The target is an HTH asnC-type domain-containing protein from Clostridia.

Target sequence: MKENSLDHIDQQILELLTANSHESLISIAEKVGLSRTAAKNRIDALERSGVIEQYSVVLNPEKMGRNVSVFFDLQVAPAYLRTVADSLCAEKAVTDIYLMTGSGRLHVHAVLELNQDLEQFMLEKLYALPGIEHVDSNLIISRIKTRKGIRI

Starting minibinder: SEKRIEIVIHFPNGNQFDMVLIERPGRARATFLDVRAGNRYTYLGRTAREVFTEALGKILAIYEESLRQ

Structure prediction before any mutation:
């Protein structure tokens, strides 16, 4: 049982996928010295174990028009924390929610249009919820580095 | 009863607006400070939606004007 470790081949596969998740199975197999079947089996095992958590795309907000990224720091009365978190998890615009150290703090990242979506989100999704006492909204200046997960 | 929330908005160019939104049955008030300019604005109306819409509209106009300078 190989708990807590990846072998050299697994590490090479992860490096290739981290650099380009569109790297073809054939190319990966060639670069790591495996058959296509053996490389596929390793990738499948990495996915089943949760080492590869998900595949996703990173979108350029500027190319998407007037979409802006907003970081919300919410102060929530502790009794309502679960209710608020559950409601925000259901929102398509919300990309990340973190429960922070300290009492009743949620950090929420959302992608919105500045005019219409910000107003609607703040009124209908933040103000309308019970227990939110303070909202600190920070519009993000630019994307300097946007990697999710660890680097290998 | 009265519902009160504090709202702070930080824009990329350093503009900051500190708002207090208060709503009671049949009336609402939004007051914000334009932190950079030191100006305060107050909006009175019947609902939180009404006064927040007006306040946010002014905030966005101030921000957009600051980008032209």
């Amino acid at each position: 049982m190989k708990e807590n470790s990846l072998d050299h081949i697994d590490q090479q596969i992860l490096e290739l996928l981290t650099a380009n998740s569109h790297e073809s199975l054939i190319s990966i197999a060639e670069k790591v010295g495996l058959s296509r079947t053996a490389a596929k089996n390793r990738i499948d095992a990495l996915e089943r174990s949760g080492v590869i958590e998900q595949y996703s795309v990173v979108l350029n907000p500027e190319k998407m028009g007037r979409n802006v990224s907003v970081f919300f720091d919410l102060q929530v009365a502790p009794a309502y924390l679960r209710t608020v978190a559950d409601s925000l998890c259901a929102e398509k615009a919300v990309t990340d929610i973190y429960l922070m150290t300290g009492s009743g703090r949620l950090h929420v990242h959302a992608v919105l249009e500045l005019n219409q979506d910000l107003e609607q989100f703040m009124l209908e999704k933040l103000y309308a919820l019970p227990g939110i006492e303070h909202v600190d909204s920070n519009l993000i200046i630019s994307r300097i580095k946007t990697r999710k997960g660890i680097r290998i | 009863s009265e519902k009160r929330i504090e709202i702070v908005i930080h824009f990329p160019n350093g503009n900051q607006f500190d708002m207090v939104l208060i709503e009671r049955p049949g009336r609402a008030r939004a007051t914000f400070l334009d932190v950079r300019a030191g100006n305060r604005y107050t909006y009175l109306g019947r609902t939180a939606r009404e006064v927040f819409t007006e306040a946010l509209g002014k905030i966005l106009a101030i921000y957009e004007e600051s980008l032209r300078q």

All structures and binding effects described here are computed predictions, not experimental measurements.

## Val8→Tyr

Computed binding goes down with Val8→Tyr, in the binder's first strand. Valine pairs its backbone with target Val135 and Ser137 and rests against Asp136. The variant has no reliably predicted pose, so a poor fit of the larger ring is only an inference. The starting design remains the incumbent, the best so far.

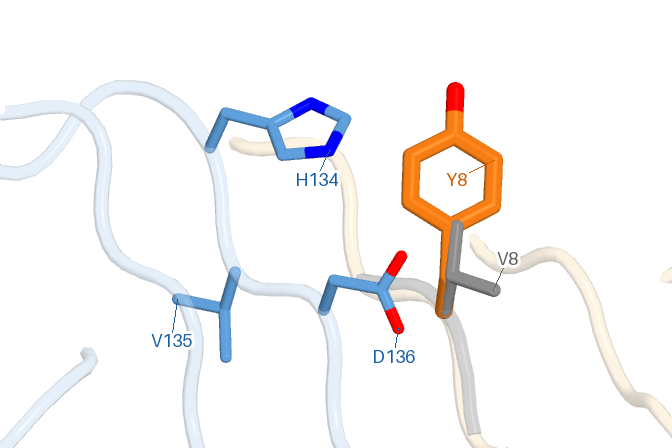
Val8→Tyr beside target His134, Val135 and Asp136, with the old side chain gray, the new one orange and target residues blue. In every panel, a dashed line is a polar contact in that particular model; a bond that most other predictions lack is treated as absent in the text.

## Phe11→Ala

Further along that strand, Phe11→Ala lowers computed binding. The ring lies against target Leu139, and without it the binder cannot be placed with confidence. A methyl group probably covers too little of the leucine.

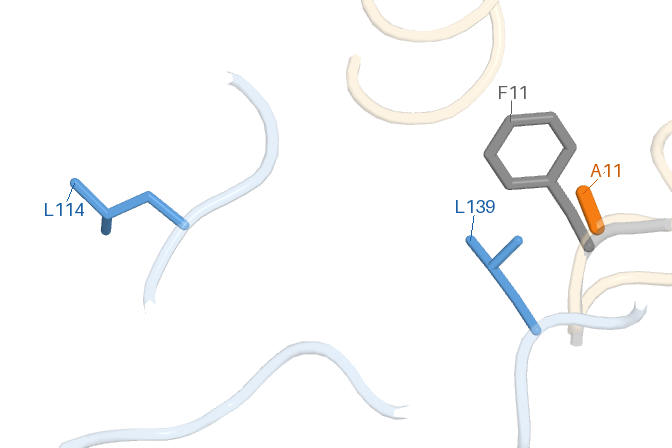
Phe11→Ala near target Leu114 and Leu139.

## Glu23→Val

Glu23→Val, in the binder's second strand, sends computed binding far down. The glutamate hydrogen-bonds to target Tyr127, which a valine side chain cannot do. That may explain the loss, although the variant's pose is uncertain.

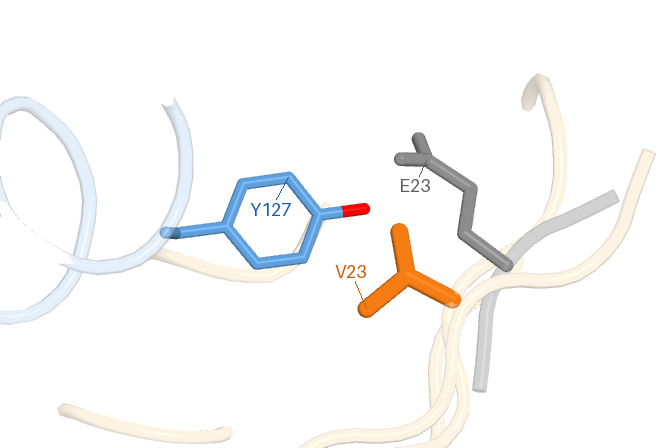
Glu23→Val beside target Tyr127.

## Leu60→Phe

With Leu60→Phe in the binder's helix, computed binding goes up sharply. Leucine touches only target Asn115, whereas phenylalanine also reaches Leu118 and Glu119. The broad ring seems to cover this target helix more fully.

Elsewhere, binder Ile9 gains contact with target Met122 and Ser137, and binder Phe52 with target Tyr127, while binder Lys3 lets go of that tyrosine. This variant becomes the incumbent.

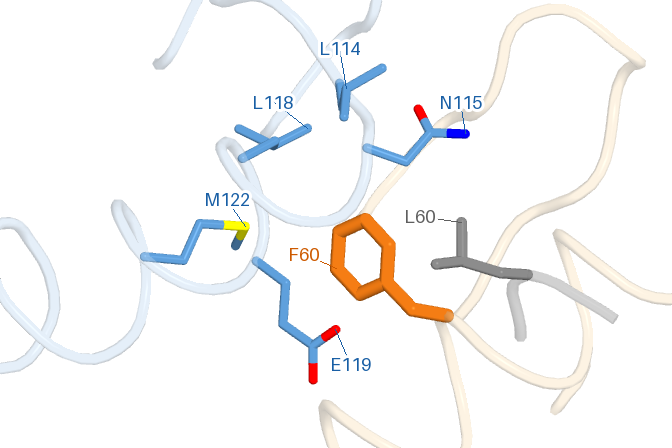
Leu60→Phe among target Asn115, Leu118, Glu119 and Met122.

## Val8→Ile

Val8→Ile takes computed binding down. Isoleucine keeps the strand's backbone bonds and the contact with target Asp136, and adds one with His134. The contacts do not explain the decline.

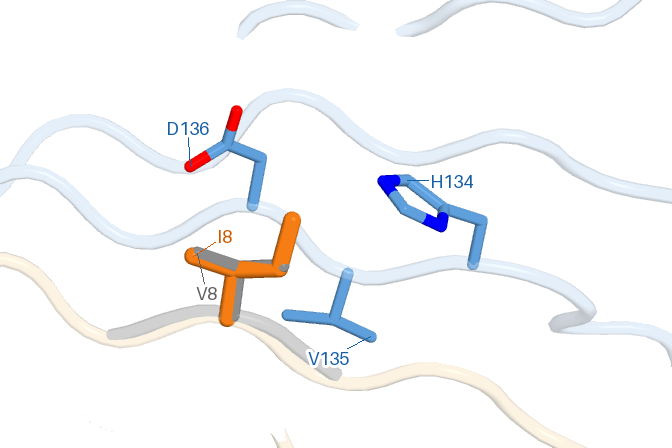
Val8→Ile opposite target His134, Val135 and Asp136.

## Phe60→His

Computed binding falls steeply with Phe60→His. Histidine still meets target Asn115 and Glu119, even hydrogen-bonding to the latter, but loses Leu118. Binder Lys3 and Glu23 also gain hydrogen bonds to target Tyr127. These polar gains apparently cannot replace a nonpolar ring against the leucine.

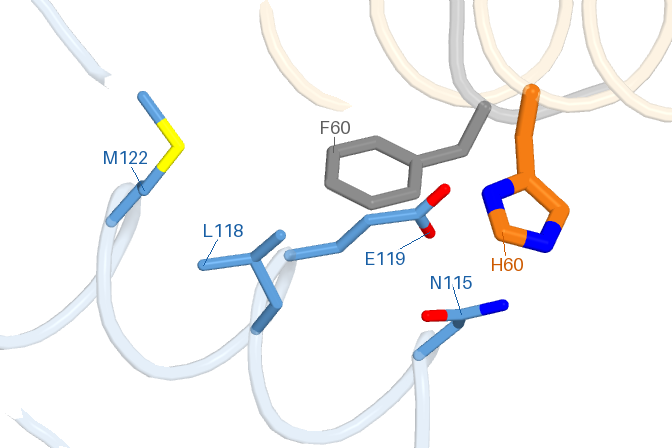
Phe60→His with target Asn115, Leu118 and Glu119.

## Arg4→Gly + Pro12→Val

Together, Arg4→Gly + Pro12→Val bring computed binding far down. In the incumbent, Arg4 only grazes target Glu133, while Pro12, in the loop after the first strand, sits against target Leu139. No dependable pose emerges for the variant. Both changes could loosen the backbone, but their effects cannot be separated.

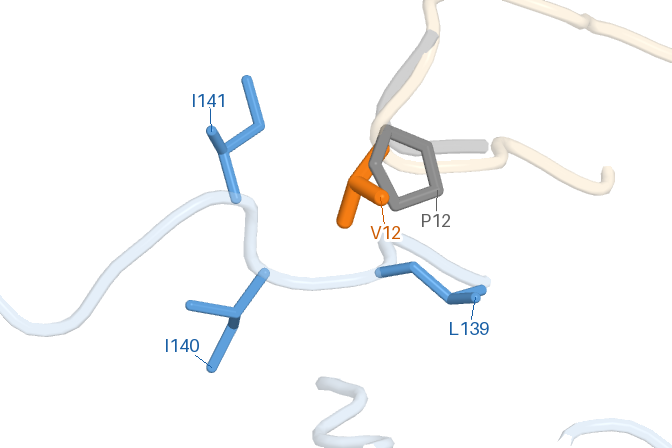
Pro12→Val, laid onto the incumbent's pose, near target Leu139, Ile140 and Ile141.

## Ile5→Tyr + Arg49→Val

A large drop in computed binding follows Ile5→Tyr + Arg49→Val. Ile5, on the binder's first strand, touches target Tyr127, and Arg49, on its helix, forms a salt bridge with target Glu124. Valine cannot keep that charge pair, and tyrosine may crowd the strand. With two changes and an uncertain pose, neither can be singled out.

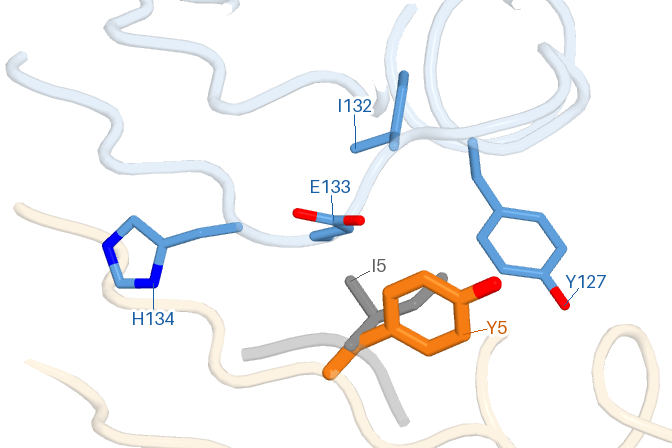
Ile5→Tyr, superimposed on the incumbent's pose, near target Tyr127 and Ile132.

## Val8→Trp + Ile9→His

Computed binding goes down with Val8→Trp + Ile9→His. Tryptophan preserves the strand pairing and adds contact with target His134, as isoleucine does. Histidine keeps Ile9's contact with target Met122 but loses Ser137. Hydrogen bonds from binder Glu6 to target His134 and from binder Glu64 to target Asn115 also disappear. A polar ring may suit the methionine poorly, though either change could be responsible.

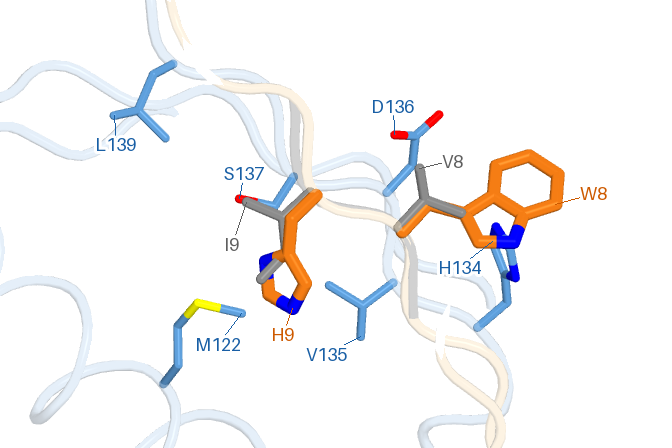
Val8→Trp + Ile9→His facing target Met122, His134, Asp136 and Ser137.

## Pro12→Val + Phe60→Lys

Pro12→Val + Phe60→Lys drives computed binding down sharply. The binder gives up both the proline against target Leu139 and the ring against Asn115, Leu118 and Glu119, and its placement becomes unreliable. A charged lysine is plausibly a poor substitute for that ring, but neither change is tested alone.

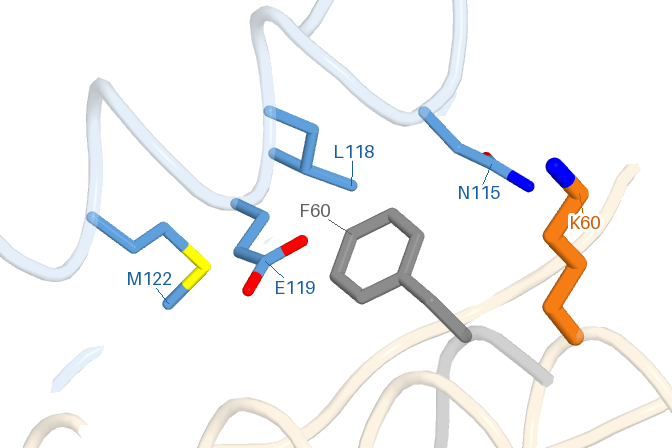
Phe60→Lys near target Asn115, Leu118 and Glu119.

## Pro12→Tyr

With Pro12→Tyr, computed binding goes far down. Proline's compact ring meets target Leu139, while the tyrosine variant yields no trustworthy pose. All the variants lacking this proline fare badly, which suggests that its shape or its restraint on the loop matters.

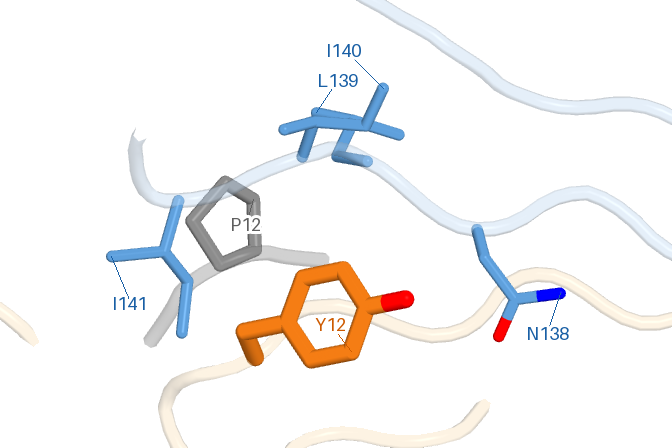
Pro12→Tyr alongside target Asn138 through Ile141.

## Leu56→Met

Leu56→Met, in the binder's helix, raises computed binding. Leucine touches target Glu119 and Met122, but methionine retains only Glu119, and binder Phe60 loses target Leu118. Meanwhile, binder Lys3 settles against target Tyr127 and hydrogen-bonds to the backbones of Tyr127 and Leu129.

The local contacts do not account for the gain; the flexible methionine may let the binder sit a little differently. The incumbent now carries Met56 and Phe60.

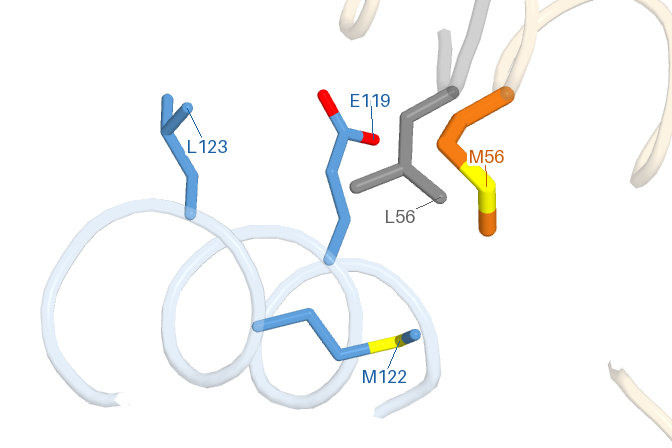
Leu56→Met beside target Glu119, Met122 and Leu123.

## Glu6→Pro

Computed binding is essentially unchanged by Glu6→Pro. Glutamate pairs its backbone with target Glu133 and Val135 and hydrogen-bonds to His134. Proline, which lacks an amide hydrogen, keeps only the Val135 bond but still leans on His134, and binder Ile7 gains contact with target Val135. That packing, or proline's rigidity, may offset the lost bonds. The incumbent keeps Glu6.

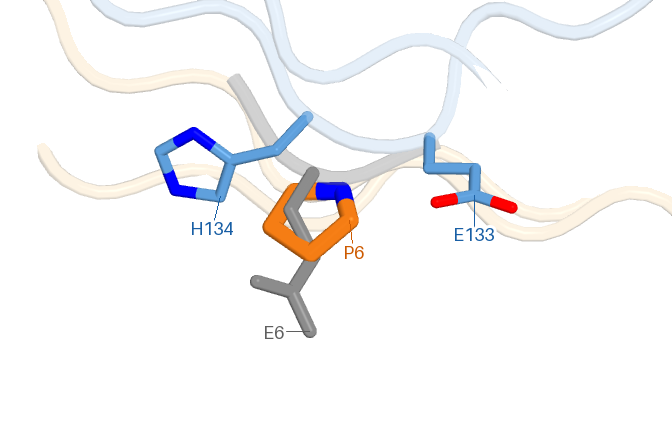
Glu6→Pro opposite target Glu133 and His134.

## Glu23→Trp

Glu23→Trp lowers computed binding greatly. The carboxylate that bonds to target Tyr127 is gone, and no convincing pose is found. Since small valine and bulky tryptophan both do poorly, the likely common cause is the loss of glutamate's polar chemistry.

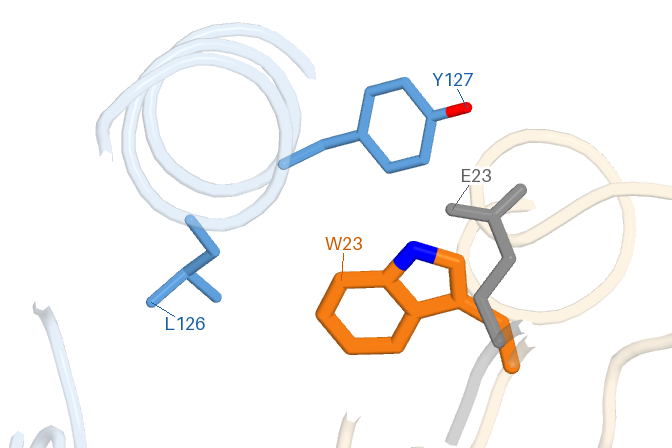
Glu23→Trp near target Leu126 and Tyr127.

## Ile5→Lys

Under Ile5→Lys, computed binding goes down steeply. Isoleucine nestles against target Tyr127, Ile132, Glu133 and Val135. Lysine keeps only the Tyr127 packing, while hydrogen-bonding to the target backbone at Leu126, Tyr127, Leu129 and Ile132. Those bonds probably fail to repay the cost of drawing a charge out of water into a partly nonpolar site.

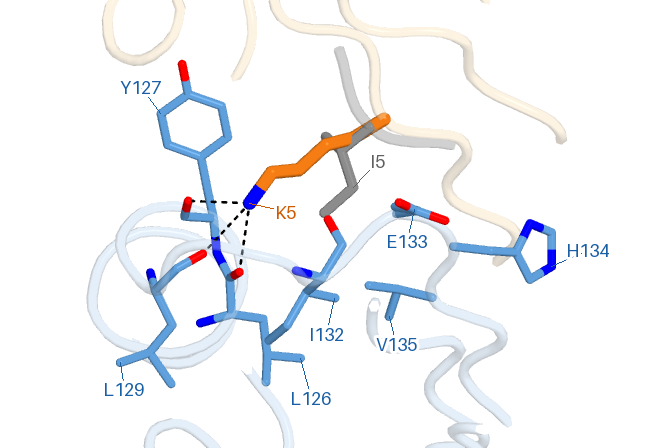
Ile5→Lys among target Leu126, Tyr127, Leu129 and Ile132.

## Ile5→Val + Ile7→Phe

Computed binding goes up with Ile5→Val + Ile7→Phe, both on the same face of the binder's first strand. The smaller Val5 touches only target Tyr127. Ile7 merely brushes target Met122 and Val135, whereas Phe7 lies against both and reaches Tyr127. The ring may fill space that valine frees, but the gain can be assigned only to the pair. Both changes are kept.

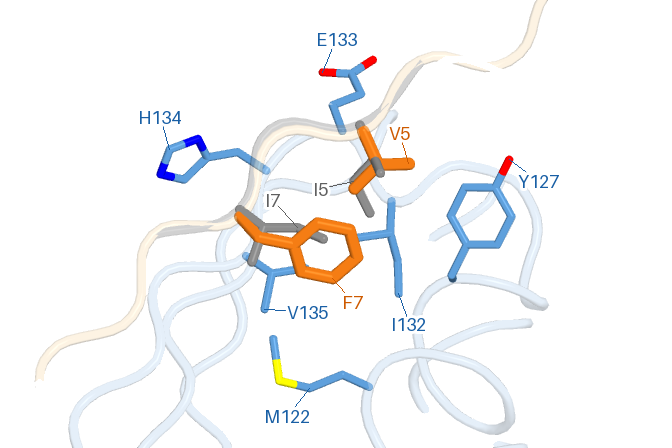
Ile5→Val + Ile7→Phe with target Met122, Tyr127, Ile132 and Val135.

## The resulting design

The best design overall carries Ile5→Val + Ile7→Phe + Leu56→Met + Leu60→Phe, and its computed binding is far above that of the start.

Final sequence: SEKRVEFVIHFPNGNQFDMVLIERPGRARATFLDVRAGNRYTYLGRTAREVFTEAMGKIFAIYEESLRQ

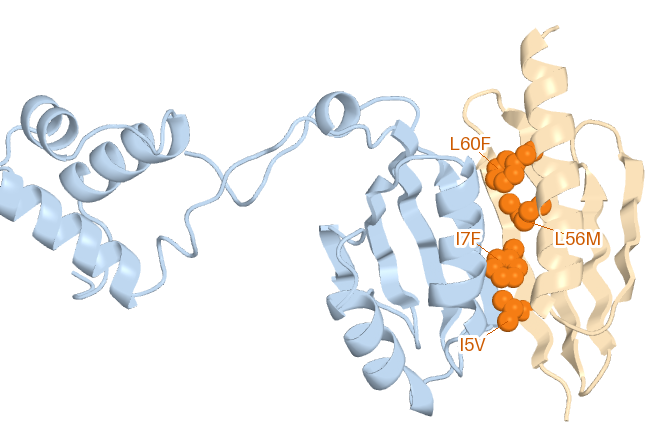
The final complex, with the target pale blue, the binder pale orange and side chains that differ from the start as orange spheres.

## What this target wants

The predictions favor a binder strand whose positions 6, 8 and 10 pair with the target backbone from Glu133 to Leu139. Nonpolar side chains support this pairing: Val5, Phe7 and Ile9 cover the target's Met122, Tyr127 and Val135 patch, while binder Phe11 and Pro12 cover target Leu139. Valine is the best residue tried at position 8.

On the binder's helix, they favor methionine at 56 and phenylalanine at 60, which together cover target Asn115 and Glu119. Binder Glu23 is the preferred polar partner for target Tyr127. Binder Phe52 against target Met122 and Leu123, and binder Arg49 paired with target Glu124, also belong to the interface, though neither is tested alone.

The predictions discourage lysine at binder position 5, larger residues at 8, alanine at 11, histidine at 60, and replacement of Pro12 or Glu23. Extra hydrogen bonds gained at the expense of nonpolar packing, as at positions 5 and 60, come with lower computed binding.